Minibinder edits along the helices of a DUF465 protein

The surface covered by this binder ran along two helices of a DUF465 domain-containing protein from Alphaproteobacteria, where arginines and glutamates lay among nonpolar patches. The 94-residue minibinder met it mainly with its second helix, helped by its first and fourth helices and nearby loops.

Target sequence: MTDERTQCLAHSRHYCADRLVEVKDEIARFQDESHALKAKLETAADEAALSLIRRRRRFLGRRLEELKAERAALATELEASTLQLSTPAKLPEATGVRQ

Starting binder: NNDEADAILFRKSAQALRELINGVRFGLPDRLIYLRFLKFKSLIILNIEDEKKFKRFMRKFKRRARKAPLSKKQRKLMRKYFREIEKNWKSYFL

Co-folded model of the target and the binder:
């Protein structure tokens, strides 16, 4: 258990960095899609088309809220991890002390 | 083609679930476990709009979590996470 926990914990900074890149990319994609749909609202031919576009934009907006919250949490964790690495006396890798 | 996309989504979501389960199993700090949960939740909520597909995926993922070597307390946490995903998914579809 201890070796596996240590490996799992050590992977966590890499995990957060990789995920943050993915989240930023997804945010950009959803923002681009939302902008493209806004332009289509101006040229939609009928109410059925408008309804579909508005529904999709609401879905994207809700998903963007989730992604932005995830981005903030990942950024906070990476910043905290960076400060820990900057501490010269990083002897207390937290091996087993908190049990 | 839809089947291929579903398979890719299932594999990515299953990997995220494995990472979440391992974080819970090995006792990572709560904040790090929660980040793994957020990725798992995001993959499901962002990509599944069909209720039958959502229920099918959740059934398979709940079964995988039940088979994992988790304590009673850890299983309670996993059930809480699955309930949160179900509540959030429903809130996006009136």
């Amino acid at each position: 258990m201890t070796d596996e926990r240590t490996q799992c914990l050590a992977h966590s900074r890499h995990y957060c960095a990789d995920r943050l890149v993915e989240v930023k990319d997804e945010i950009a994609r959803f923002q681009d899609e939302s902008h493209a749909l806004k332009a289509k609202l101006e040229t939609a031919a009928d109410e059925a088309a408008l309804s579909l576009i508005r529904r999709r934009r609401r879905f994207l907006g809700r998903r963007l809220e989730e992604l932005k919250a995830e981005r903030a949490a990942l950024a906070t964790e990476l910043e905290a991890s960076t400060l820990q690495l900057s501490t010269p006396a990083k002897l207390p890798e937290a091996t087993g002390v908190r049990q | 083609n839809n089947d291929e996309a579903d398979a890719i989504l299932f594999r990515k979501s299953a990997q995220a679930l494995r990472e979440l389960i391992n974080g819970v199993r090995f006792g990572l700090p709560d904040r790090l476990i929660y980040l793994r949960f957020l990725k798992f939740k995001s993959l499901i909520i962002l990509n599944i709009e069909d209720e039958k597909k959502f229920k099918r995926f959740m059934r398979k993922f709940k079964r995988r979590a039940r088979k994992a070597p988790l304590s009673k307390k850890q299983r309670k946490l996993m059930r809480k996470y699955f309930r949160e995903i179900e509540k959030n998914w429903k809130s996006y579809f009136l």

All structures here were predicted, and each effect came from comparing computed interfaces, with nothing measured. Every variant was made from the best design so far, called the incumbent, and judged against it.

The first edit, E49Q, changed a binder loop glutamate that formed a salt bridge with target R56 and rested against F59. Predicted binding was about the same. The glutamine only grazed R56, suggesting that the salt bridge was worth little. The starting design remained the incumbent.

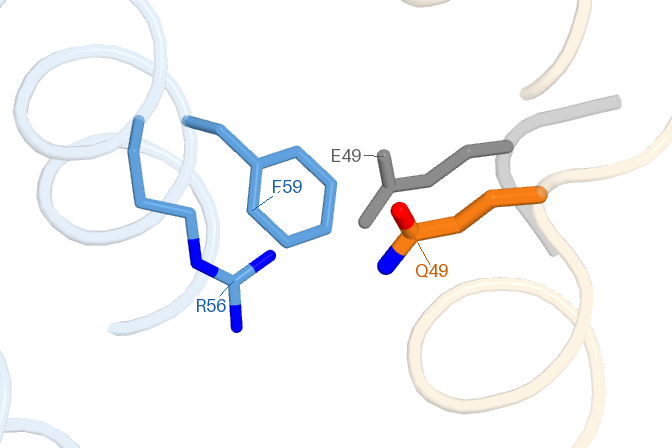
Binder edit E49Q, with the old side chain in gray, the new one in orange, and target R56 and F59 in blue. In every panel, a dashed line is a polar contact in that particular model; the description keeps to bonds found in a majority of the models.

F26G and K39R came together. In helix 1, F26 lay against target E4, R5 and C8, while K39 in helix 2 touched target Y15 and R19. The pair was predicted to weaken binding greatly. Glycine held no steady contact, and the adjoining loop lost contacts with target R5 and L9. R39 paired with target E22 but sat near the like charge of R19. Either edit could have been responsible.

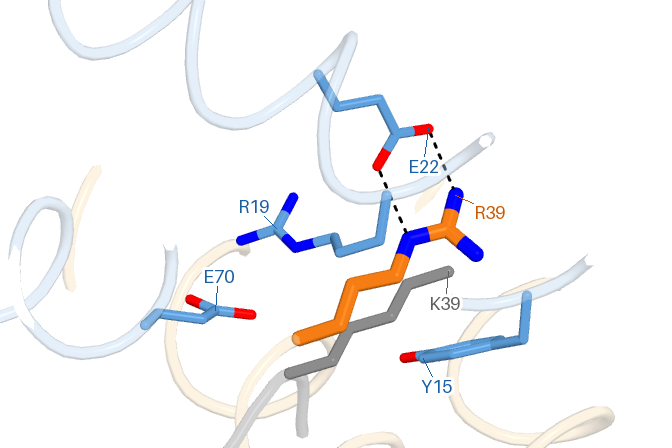
K39R beside target Y15, R19, E22 and E70.

I45K replaced a helix 2 isoleucine that leaned on target R63 and hydrogen-bonded to it through the backbone. This left predicted binding essentially unchanged, and the edit was not kept. The lysine merely brushed the target, and binder K41 lost its salt bridge to target E66, apparently at little net cost.

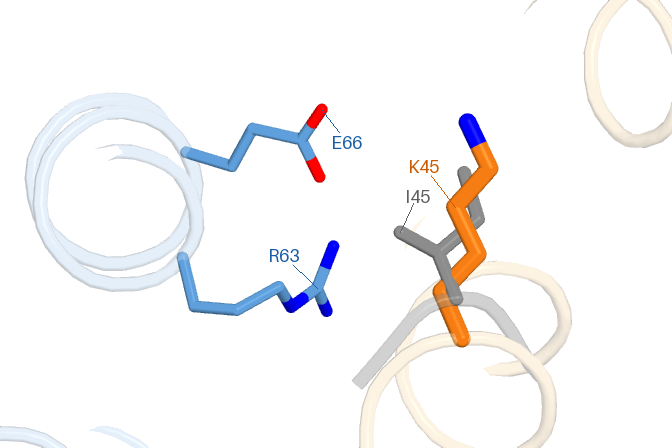
I45K with target R63 and E66.

L32V shortened a helix 2 leucine nestled against target S12 and E77. Binding was predicted to weaken. Valine probably lacked the reach, as it made no lasting contact, and helix 1 also lost contacts with target E4, R5 and Y15.

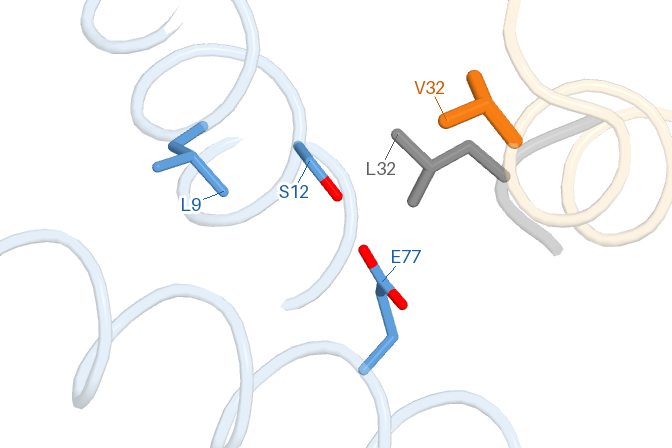
L32V near target L9, S12 and E77.

Another variant combined G27E, at a loop glycine whose backbone bonded to target R5, with L35Y, at a helix 2 leucine touching target A73, L74 and E77. The prediction was much weaker binding. Yet those contacts survived, and the tyrosine added target C16 and a hydrogen bond to the A73 backbone, so the contacts did not explain the loss.

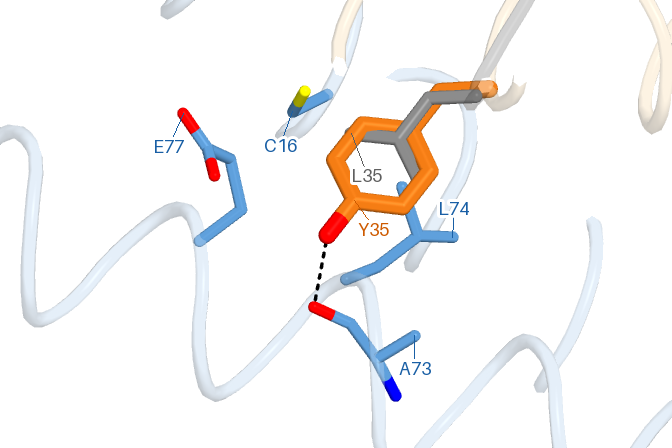
L35Y among target C16, A73, L74 and E77.

K41Y exchanged the helix 2 lysine that formed a salt bridge with target E66. It was predicted to strengthen binding, and this variant became the incumbent. The tyrosine both hydrogen-bonded to E66 and lay against it, plausibly burying more surface while keeping a polar link. Binder K39 also gained a salt bridge to target E22, and binder S42 a hydrogen bond to target R63.

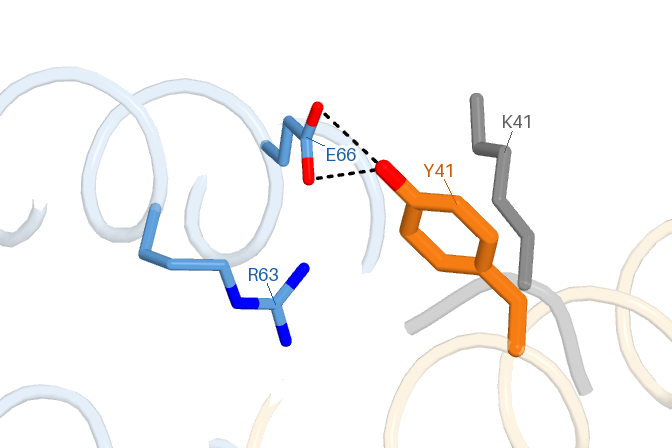
K41Y with target R63 and E66.

L32R and K39I altered the leucine on target S12 and E77 and the lysine on target Y15, R19 and E22. Together they were predicted to weaken binding severely. The binder could not be placed with confidence, leaving no contacts to interpret. Both a new charge in a packed site and a lost salt bridge were possible causes.

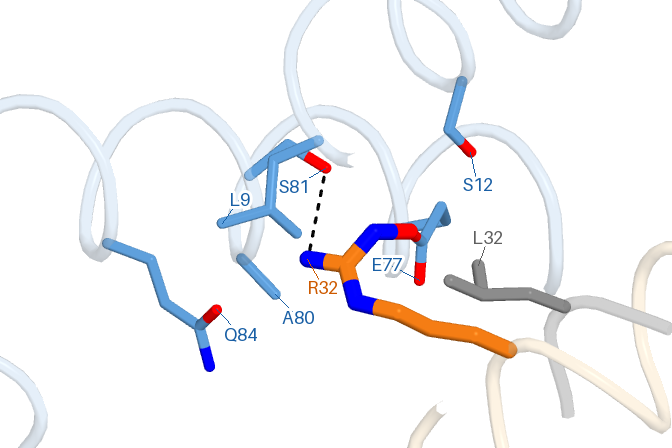
L32R with nearby target residues, including L9, S12 and E77.

E49D shortened the loop glutamate, which in this incumbent only skimmed target R56. Weaker binding was predicted. Aspartate made no steady contact, and binder S42 lost its bond to target R63, but other contacts appeared, so the cause was unclear.

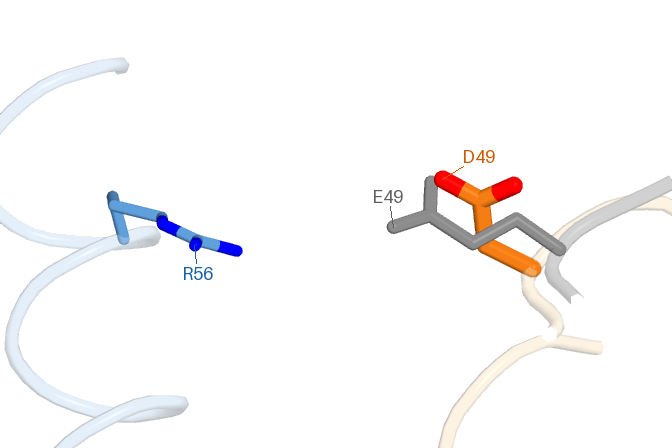
E49D near target R56.

R36M replaced a helix 2 arginine that lay on target Y15 and hydrogen-bonded to the C8 backbone. The edit was predicted to weaken binding. Methionine kept Y15, but the binder shifted and helix 1 lost several contacts. The arginine's hydrogen bond may have helped hold that end in place.

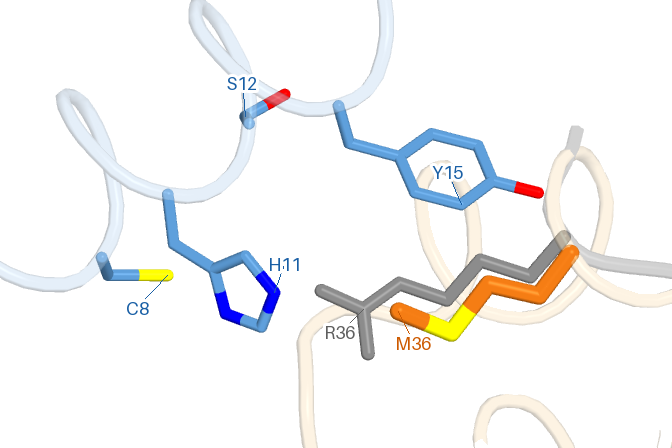
R36M beside target C8, H11, S12 and Y15.

I45V trimmed an isoleucine that by then only lightly touched target F59 and R63. Predicted binding weakened. Valine fell out of steady contact, and since the longer lysine had been tolerated earlier, reach may have mattered here.

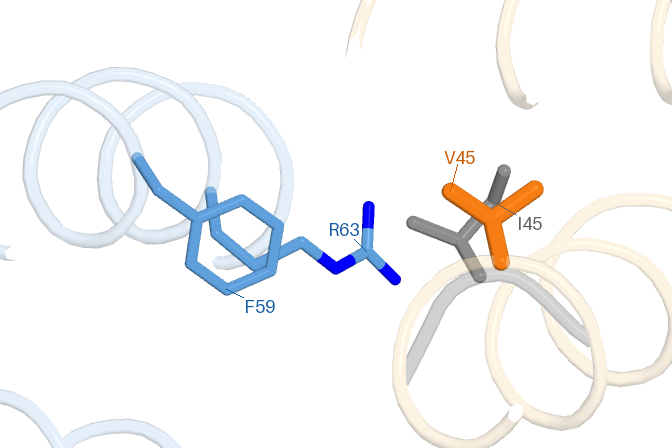
I45V with target F59 and R63.

F26G was then tried alone, removing a ring that covered target M1, E4, R5 and C8. A large weakening of binding was predicted. Glycine kept none of these contacts, and binder R36 lost its bond to target C8. The ring seemed to anchor this end, and its removal could have sufficed to explain the earlier result with K39R.

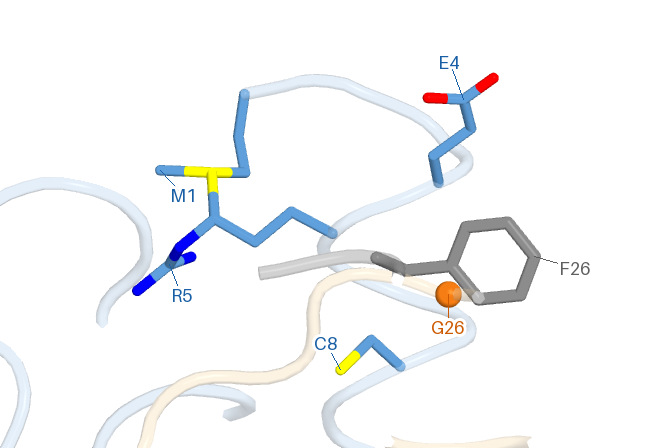
F26G against target M1, E4, R5 and C8.

S42D put a charge on a helix 2 position where serine hydrogen-bonded to target R19 and R63. Binding was predicted to hold about level, so the incumbent stayed. Aspartate formed salt bridges with both arginines, but repulsion from nearby target E70 may have cancelled the benefit.

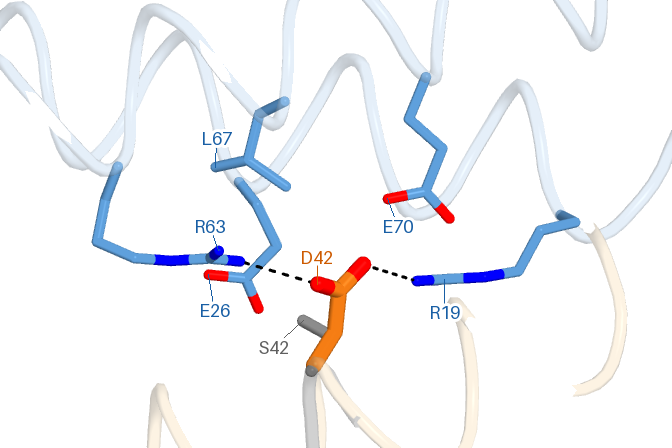
S42D among target R19, E26, R63, L67 and E70.

L32N swapped the leucine on target S12 and E77 for a polar residue of similar size. This was predicted to weaken binding sharply. Asparagine hydrogen-bonded to S12 but gave up the packing, and binder K39 lost its salt bridge to target E22. A hydrogen bond was apparently a poor substitute for leucine's nonpolar fit.

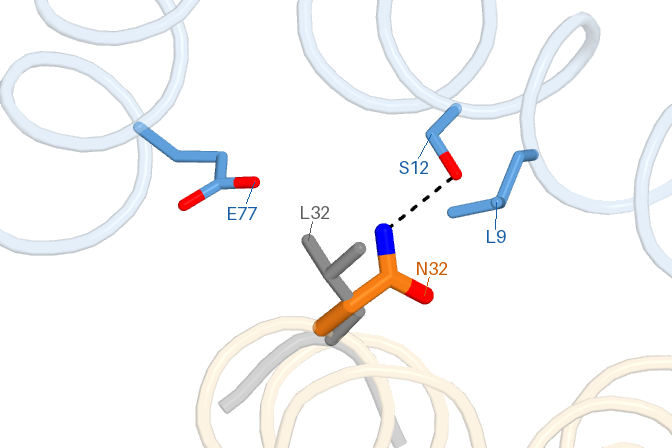
L32N near target L9, S12 and E77.

F26Y and R36Y placed tyrosines where phenylalanine covered target M1, E4, R5 and C8, and where arginine reached target C8 and Y15. The pair was predicted to strengthen binding, and both edits were carried forward. Y26 kept most of the old ring's contacts, while Y36 spread across target H11, S12 and Y15. That broader packing may have replaced the arginine's hydrogen bond as methionine could not, though this variant did not separate the two edits.

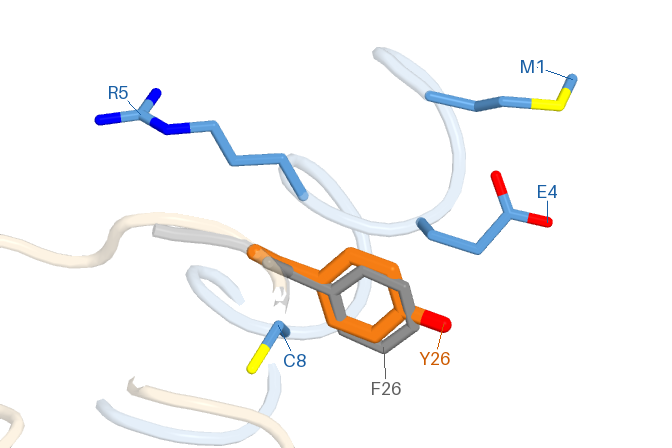
F26Y against target M1, E4, R5 and C8.

G27D added a side chain to the loop glycine whose backbone bonded to target R5. Predicted binding was far weaker, and no reliable arrangement of the complex emerged. The turn may have needed glycine's small size or backbone freedom, which would also fit the variant containing G27E.

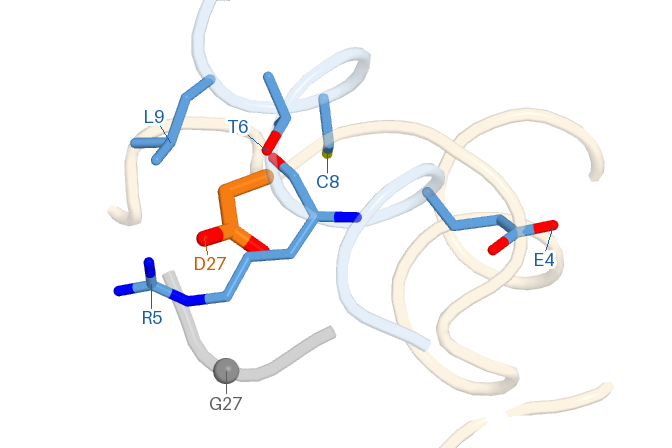
G27D laid onto the incumbent's pose, near target E4, R5, T6, C8 and L9.

L28F and L32F enlarged two leucines, the first in the loop against target C8 and L9, the second against target S12 and E77. They were predicted to weaken binding greatly. F32 kept its partners and added target C8, but the binder moved, F28 only grazed target H11, and Y26 came off its patch. The added bulk probably crowded this end.

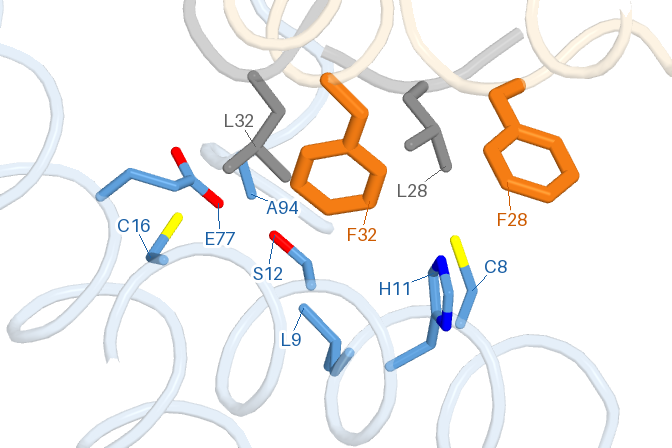
L28F and L32F with target residues including C8, L9, H11, S12 and E77.

L46N changed a helix 2 leucine resting on target F30 and F59, and came with I85V, at a helix 4 position with no steady target contact. Stronger binding was predicted, making this the new incumbent. N46 stayed against F30 and hydrogen-bonded to target E26 and R63, while binder S42 regained a bond to target R19. V85 still made no steady contact. Satisfying the charged neighbors offered a plausible reason, but an effect of I85V on the fold could not be excluded.

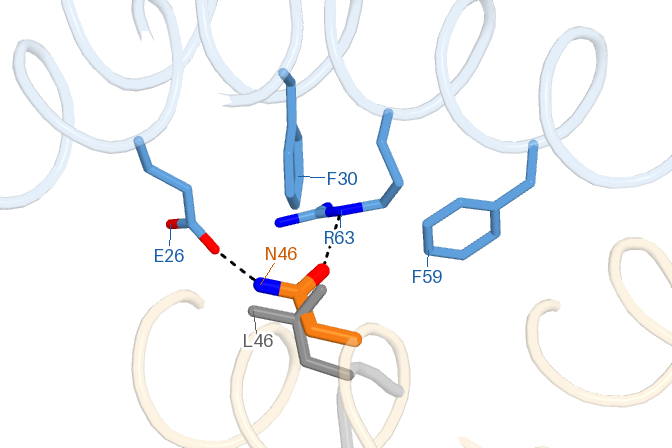
L46N among target E26, F30, F59 and R63.

Y36R and F93A removed two rings, one on target S12 and Y15, the other reaching from helix 4 to target F59. Predicted binding hardly moved, and neither edit was kept. Arginine touched Y15 and hydrogen-bonded to target S12 and the C8 backbone, while alanine lost F59. Arginine seemed a fair alternative and F93 dispensable, unless the two effects offset each other.

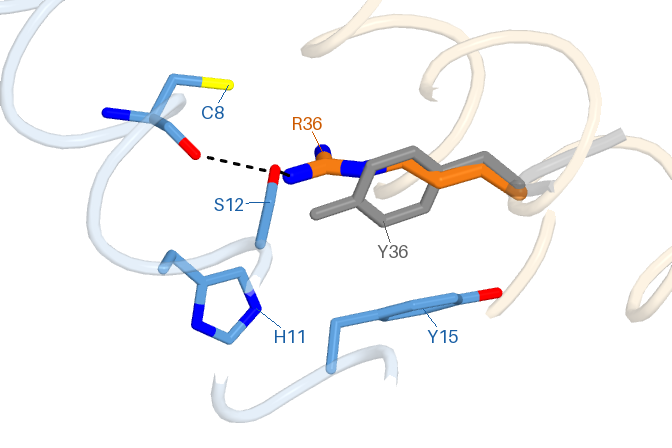
Y36R beside target C8, H11, S12 and Y15.

The best design overall carried F26Y, R36Y, K41Y, L46N and I85V, and was predicted to bind far more strongly than the start.

Final binder: NNDEADAILFRKSAQALRELINGVRYGLPDRLIYLYFLKFYSLIINNIEDEKKFKRFMRKFKRRARKAPLSKKQRKLMRKYFREVEKNWKSYFL

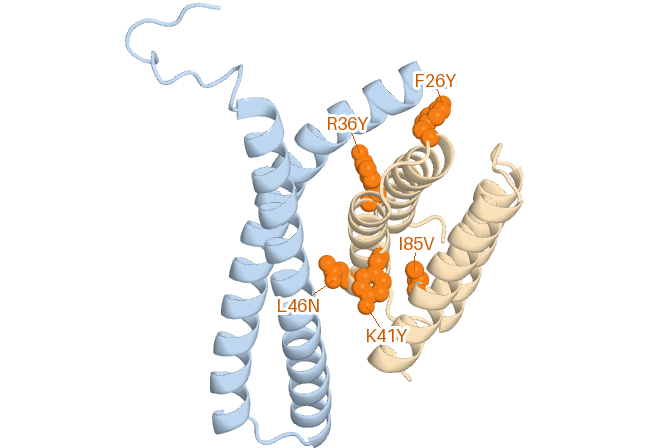
The final complex, with the target in pale blue, the binder in pale orange and side chains that differ from the start as orange spheres.

The predictions favored a close fit at the target's N-terminal end: an aromatic ring at binder position 26 over target E4, R5 and C8, glycine at 27, and leucine at 32 against target E77. At binder position 36 they favored tyrosine or arginine, which reached beyond target Y15, over methionine. Along the charged stretch they favored tyrosine at 41 against target E66 and, alongside I85V, asparagine at 46 between target E26 and R63. Extra salt bridges alone did not ensure a predicted gain. The changes to avoid were removing the ring at 26, putting an acidic residue at 27, making 32 smaller or polar, enlarging 28 and 32 together, and shortening 45 or 49.